A loop tyrosine, lying between a strand lysine and a short run of valine, asparagine and serine, was the most distinctive residue of the site on the target, a DUF2187 domain-containing protein from Loigolactobacillus. The site also took in nonpolar strand residues and a helical segment bearing two glutamates. All structures and binding outcomes described here came from computation, not experiment.

Target sequence: MAQSNHTAPEENEQSRRFTAGDQVQITKEQGIPDCIGTITKKYVNSALVKLEAGGKITPKIMEEINGRYVVSYRHLQKVQSEPENA

Starting minibinder, 65 residues: MKRKFSDEEILEAAREAIEDFGLEGSSSFSPTVQSQLVIAFDDQYKDYDDDNKERFRKAVKKLLQ

Predicted structure:
Amino acid sequence: MAQSNHTAPEENEQSRRFTAGDQVQITKEQGIPDCIGTITKKYVNSALVKLEAGGKITPKIMEEINGRYVVSYRHLQKVQSEPENA
Amino acid sequence: MKRKFSDEEILEAAREAIEDFGLEGSSSFSPTVQSQLVIAFDDQYKDYDDDNKERFRKAVKKLLQ
Repeated sequence: MAQSNHTAPEENEQSRRFTAGDQVQITKEQGIPDCIGTITKKYVNSALVKLEAGGKITPKIMEEINGRYVVSYRHLQKVQSEPENA
Repeated sequence: MKRKFSDEEILEAAREAIEDFGLEGSSSFSPTVQSQLVIAFDDQYKDYDDDNKERFRKAVKKLLQ
């Protein structure tokens, strides 16, 4: 078995949990309040998220950021409809 | 693998960013949006020269004019 040092798979593990089009919860991102959005593009350590207006995401905020924010995968959680049933 | 950006790659990255960030026809190119574009570019291409980041930012501004 040739398992040696490999940095590339570890750099992609967070990215692999998400796919463009996924609805995600943003938490603890200092530049914006907690909110929900949809991933439109993935980068190495972050994703471009199209934010849903409403709640603490005011129209002023939406206009200032043009509705998108770059968010680290560490601050994203997928919104799942249901947990797995038996 | 490290990448070097050609002029064509800079323009293509700028066009993609404009499309991805929904900037076409927008008059809102705030400092916040500019910072977000650079953060995304840097996260995509971590081993690139700072010159490429500035070339990218300028290309975006020019395409939006």

In the starting model, Glu16 and Asp20 on the binder's first helix formed salt bridges with target Lys41, and Phe21 lay against target Leu48 and Val70. The following loop ran along target Glu63, Glu64 and Asn66. The second helix crossed target Ile65, Tyr69 and Val70 to reach the tyrosine, target Tyr43, and its neighbours. Each design was built on the running best and compared with it. Residues belong to the binder unless marked as the target's.

The first design changed Ser30 to Thr, Gln44 to Glu and Lys46 to Gln, and was predicted to bind more tightly than the start. In the loop, Thr30 kept the hydrogen bond to the backbone of target Glu64 and added packing against that residue. Glu44, on the second helix, stayed against target Tyr43 while its new charge paired with target Lys41. Loop residue Gln46 rested on target Val44, whereas lysine had only grazed target Asn45. Any of these gains may have contributed, and all three changes were carried forward.

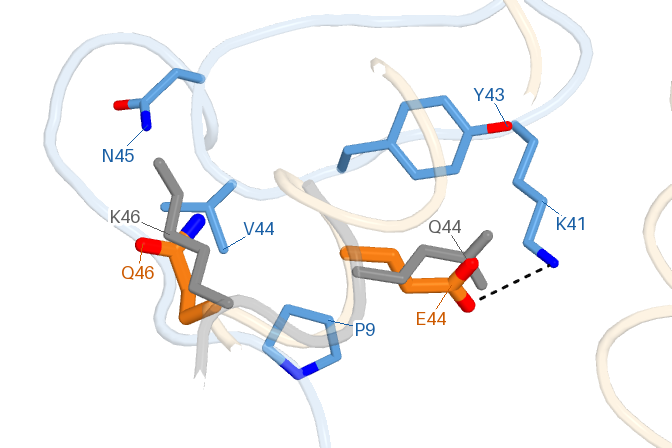
Gln44 to Glu and Lys46 to Gln, with old side chains gray, new ones orange, and target residues, including Lys41, Tyr43 and Val44, blue. Each close-up shows one of several predicted models, with close polar atoms joined by dashes; the text goes by what most predictions agree on, which may be fewer bonds.

Changing Thr32 to Ile and Asp42 to Arg, both on the second helix, was predicted to stabilize the complex. Ile32 gave up a hydrogen bond to target Glu64 but still packed against it, and position 42 had no lasting target contact in either form. The contacts did not explain the gain, although isoleucine generally suits a helix better than threonine. This design became the running best.

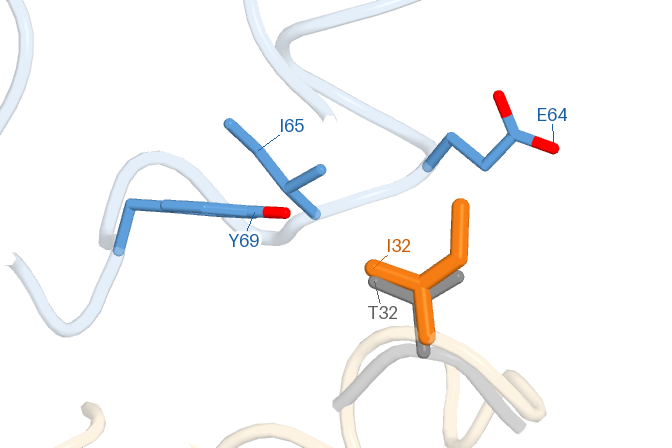
Thr32 to Ile, beside target Glu64, Ile65 and Tyr69.

A design with Phe5 to Met, Ser28 to Val and Val33 to Met underperformed in silico. Met33 spread beyond valine's partner, target Ile65, onto target Glu64 and Asn66, while Thr30 stopped packing against target Glu64. Neither Met5 nor Val28 held a contact. The longer methionine at 33 may have crowded the nearby loop, but its effect was not isolated.

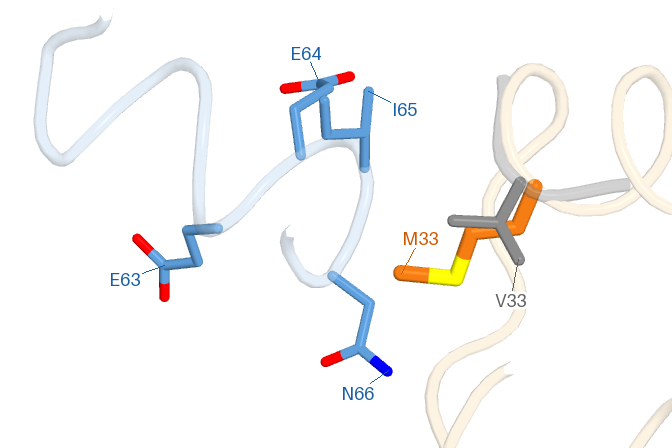
Val33 to Met, with target Glu63, Glu64, Ile65 and Asn66.

With Gly22 to Ala and Asp43 to Gly, the design was expected to be a far weaker binder. Asp43, on the second helix, had packed against target Tyr43, Val44 and Asn45 and hydrogen-bonded to both backbone and side chain of target Asn45 and Ser46. Glycine hardly reached this loop. Ala22 preserved the backbone bond to target Asn66, so loss of the aspartate network seemed the likelier cause.

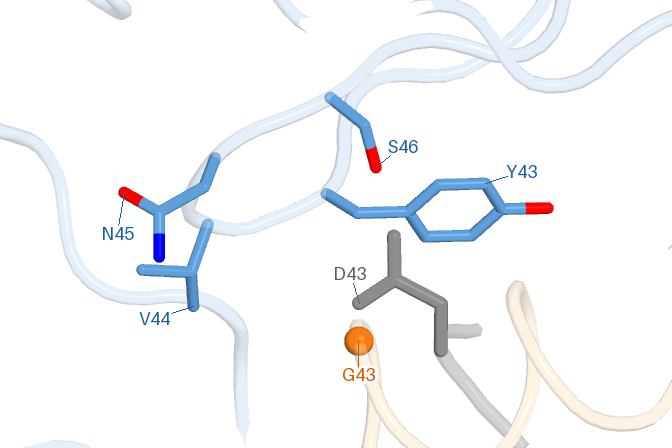
Asp43 to Gly, facing target Tyr43, Val44, Asn45 and Ser46.

Gly22 to His, Ser27 to Gln and Gln36 to Val were together predicted to destabilize the complex greatly. His22 engaged target Arg68 but lost the backbone bond to target Asn66, and Gln27 made no stable contact. On the second helix, Val36 still lay against target Tyr69 and Val70 but had no amide to bond to the latter's backbone. Losing either hydrogen bond could have loosened the fit.

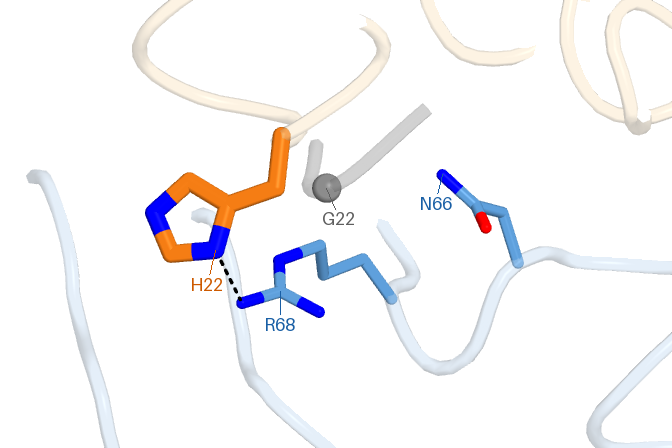
Gly22 to His, near target Asn66 and Arg68.

The design carrying Thr30 to Arg and Asp43 to Leu was predicted to bind much more weakly. Arg30 traded a backbone hydrogen bond for salt bridges with target Glu63 and Glu64. Leu43, similar to aspartate in shape but nonpolar, retained only the packing against target Tyr43. The new charge pairs apparently could not make up for the lost hydrogen bonds.

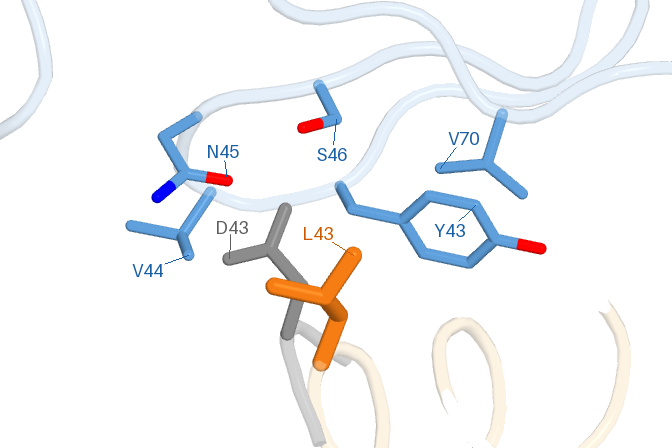
Asp43 to Leu, with target Tyr43, Val44, Asn45 and Ser46.

Combining Ile32 to Ala, Ala40 to Val and Asp43 to Asn gave a design that underperformed by a wide margin in silico. Val40 still met target Tyr43, but Ala32 only brushed the target's helix and Asn43 scarcely reached target Ser46. Nearby, Ile39 left target Val70, Glu44 lost its salt bridge and Gln46 left target Val44, suggesting that this end of the helix had become unseated.

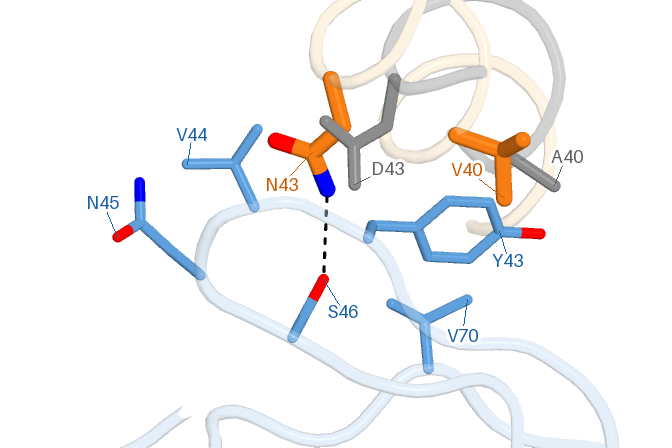
Asp43 to Asn and Ala40 to Val, near target Tyr43, Asn45, Ser46 and Val70.

Phe21 to Tyr, Leu23 to Thr and Gln46 to Leu were expected to yield a much weaker binder. Tyr21 hydrogen-bonded to the backbone of target Ile65 and Arg68 but no longer touched target Val70, perhaps because accommodating the hydroxyl shifted the ring. Thr23 and Leu46 lost the packing against target Asn66 and Val44, respectively, and the Glu44 salt bridge disappeared, leaving several possible causes.

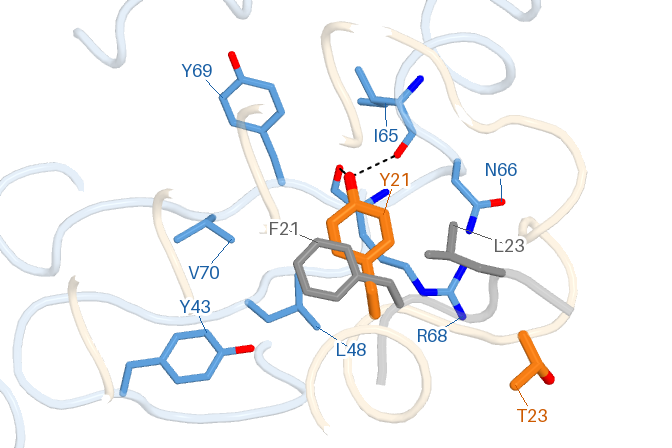
Phe21 to Tyr and Leu23 to Thr, among target Leu48, Ile65, Asn66, Arg68 and Val70.

After Ser27 to Ala and Glu44 to Arg, predicted binding was essentially unchanged, and the running best was retained. Ala27 gave up only a marginal contact with target Asn66. Arg44 still packed against target Tyr43 but replaced the salt bridge with a positive charge close to target Lys41. This tolerance suggested that the bridge from position 44 contributed little.

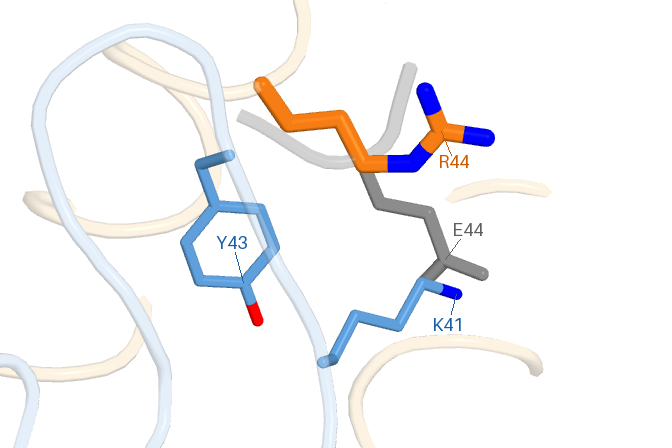
Glu44 to Arg, beside target Lys41 and Tyr43.

A design with Asp20 to Glu, Ser28 to Thr and Gln46 to Met was predicted to bind more weakly. Glu20 kept the salt bridge with target Lys41, Thr28 remained at the fringe of target Glu63, and Met46 stayed on target Val44. Only the packing of Ile32 against target Glu64 was lost, so the contacts offered little explanation.

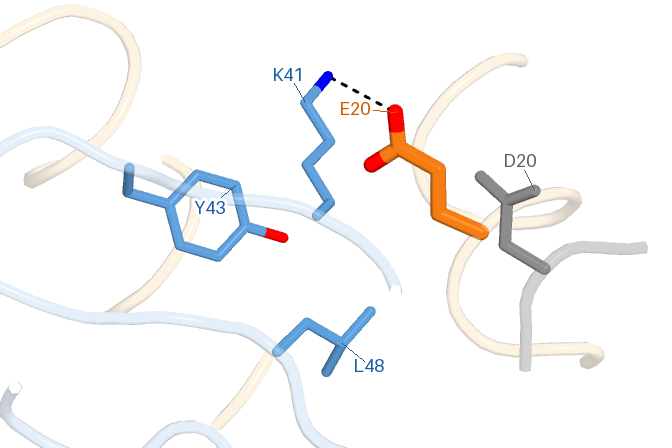
Asp20 to Glu, with target Lys41, Tyr43 and Leu48.

The changes Ala40 to Glu, Asp43 to Asn and Glu44 to Trp were predicted to destabilize the complex severely. Glu40 took over the pairing with target Lys41, and the broad Trp44 ring touched target Ala8, Pro9, Lys41 and Tyr43. Asn43, however, kept only packing against target Tyr43 and a side-chain bond to target Ser46. The added surface seemingly could not replace the bonds to the target loop's backbone.

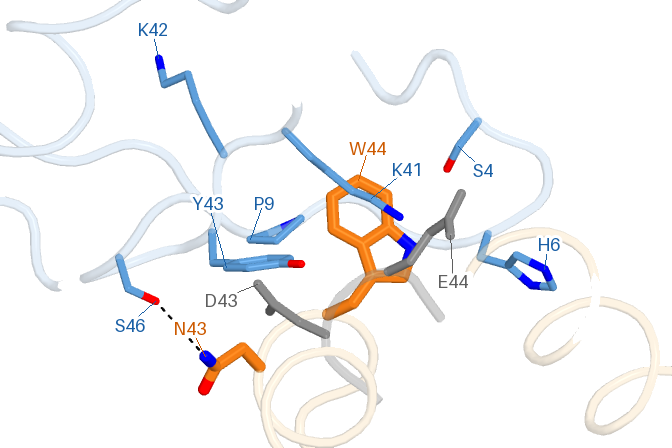
Asp43 to Asn and Glu44 to Trp, near target Pro9, Lys41, Tyr43 and Ser46.

Pairing Asp43 to Asn with Glu44 to Leu gave a design predicted to bind far more weakly. Asn43 again bonded only to the side chain of target Ser46, and Leu44 stayed on target Tyr43 without a salt bridge. Because the Arg44 design had tolerated losing that bridge, asparagine was the more probable cause. It replaces a carboxylate with a neutral amide, a poorer partner for a cluster of hydrogen-bond donors.

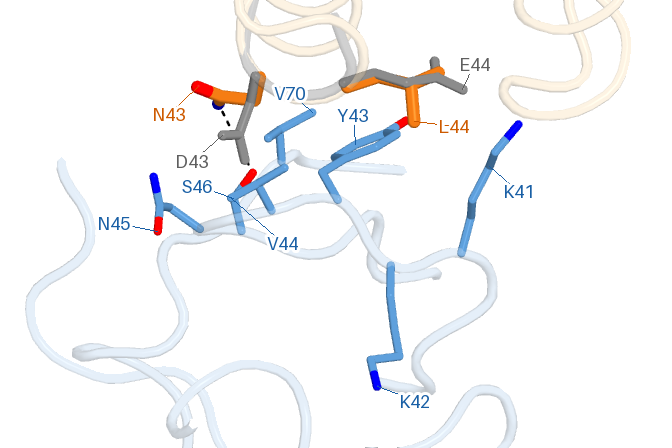
Asp43 to Asn and Glu44 to Leu, with target Lys41, Tyr43, Asn45 and Ser46.

The design with Val33 to Arg and Asp43 to Ser greatly underperformed in silico. Arg33 exchanged packing against target Ile65 for bonds to the backbone of target Glu63 and Glu64, and Thr30 lost its hold on the latter. Ser43 touched target Tyr43 but made no hydrogen bonds to the loop, plausibly being too short. Either disturbed region could have contributed.

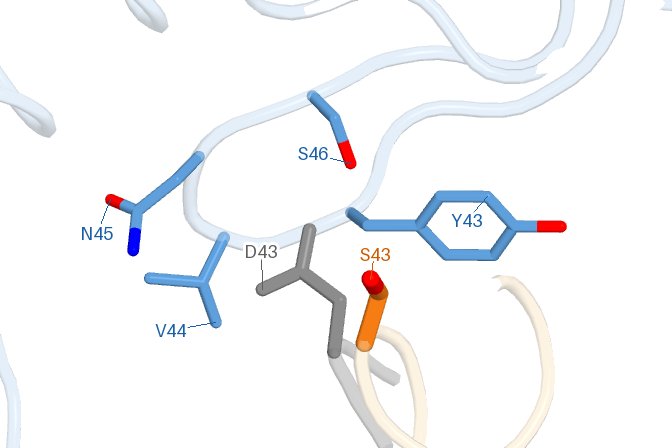
Asp43 to Ser, facing target Tyr43, Val44, Asn45 and Ser46.

Ser27 to Gly, Ile32 to Leu and Gln46 to Ser were expected to produce a weaker binder. Leu32 lay against target Ile65 and Tyr69 instead of target Glu64, and the shorter Ser46 no longer held target Val44. Gly27 remained at the edge of target Asn66 but may have made the binder's loop more flexible. These effects could not be separated.

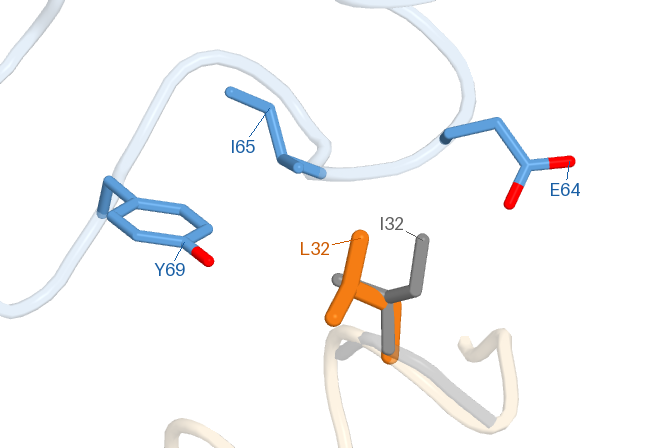
Ile32 to Leu, beside target Glu64, Ile65 and Tyr69.

With Phe21 to Glu, Val33 to Leu and Ala40 to Leu, the design was predicted to bind much more weakly. It could not be placed reliably on the target, so its contacts were unknown. A carboxylate would probably suit target Leu48 and Val70 poorly, and the larger leucines might have crowded target Ile65 and Tyr43.

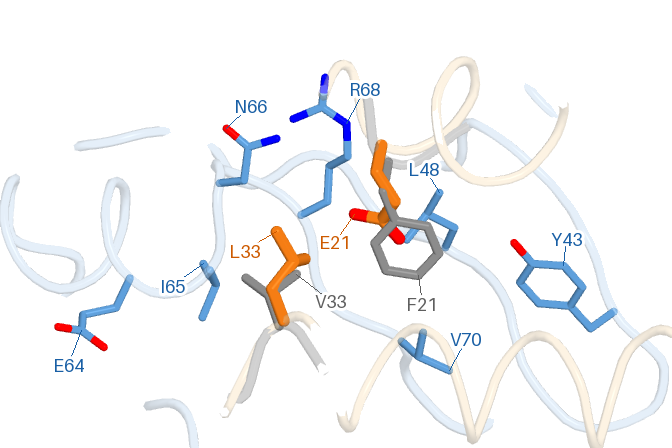
Phe21 to Glu and Val33 to Leu, with target Leu48, Ile65 and Val70.

Asp20 to Leu, Phe21 to Val and Asp43 to Ile were predicted to destabilize the complex strongly. Here too, the bound arrangement was uncertain. The changes removed a charge that had paired with target Lys41, the ring that had covered target Leu48 and Val70, and the carboxylate that had held target Asn45 and Ser46, presumably leaving too little to orient the binder.

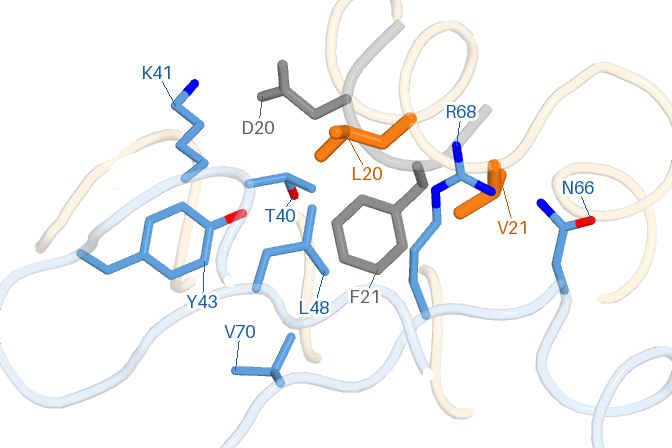
Asp20 to Leu and Phe21 to Val, overlaid on the earlier design's pose near target Lys41, Leu48 and Val70.

The design with Phe21 to Trp and Thr30 to Lys performed on a par with the running best in silico and was not adopted. Trp21 preserved phenylalanine's packing and backbone bonds and also leaned on target Arg68. Lys30 lay against target Glu63 and Glu64 without threonine's hydrogen bond. The site appeared to have room for a larger ring, although opposing effects could have cancelled.

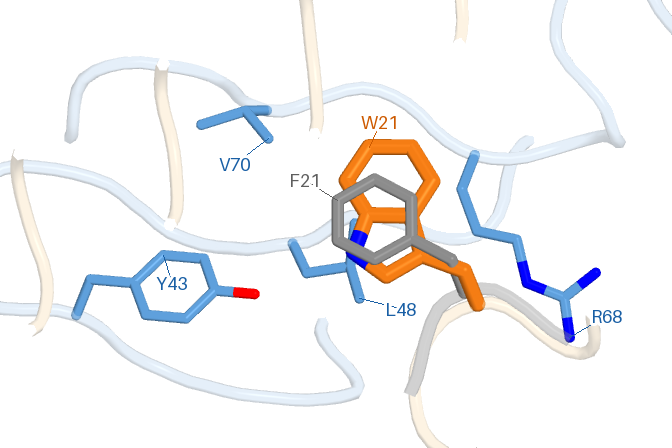
Phe21 to Trp, among target Tyr43, Leu48, Arg68 and Val70.

The best design overall was the second, which carried Ser30 to Thr, Thr32 to Ile, Asp42 to Arg, Gln44 to Glu and Lys46 to Gln. It was predicted to bind far more tightly than the start, and its interface was modelled with confidence.

Final sequence: MKRKFSDEEILEAAREAIEDFGLEGSSSFTPIVQSQLVIAFRDEYQDYDDDNKERFRKAVKKLLQ

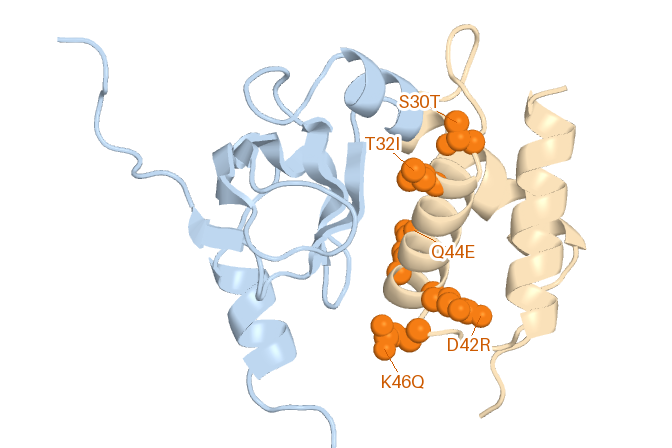
The final complex, with the target pale blue, the binder pale orange and side chains that differ from the start as orange spheres.

The predictions most consistently favored aspartate at binder position 43, hydrogen-bonded to target Asn45 and Ser46. It was never changed alone, but every design with Gly, Ser, Asn, Leu or Ile there was predicted to bind far more weakly. They also favored a largely nonpolar ring at 21, Phe or Trp, over target Leu48 and Val70; designs containing Tyr, Val or Glu there fared much worse. With less certainty, they supported Asp20 against target Lys41, Gly22 and Leu23 at target Asn66, a compact Val33 on target Ile65, and Gln36 bonded to the backbone of target Val70.

Thr30 and Ile32 against target Glu64, Ala40 against target Tyr43 and Gln46 against target Val44 belonged to the favored combination, though none was tested separately. Position 44 accepted a long side chain of either charge alongside target Tyr43. Above all, the predictions argued against sacrificing hydrogen bonds to the target's backbone from positions 43, 36 and 22, even where new salt bridges or bulkier side chains added contacts elsewhere.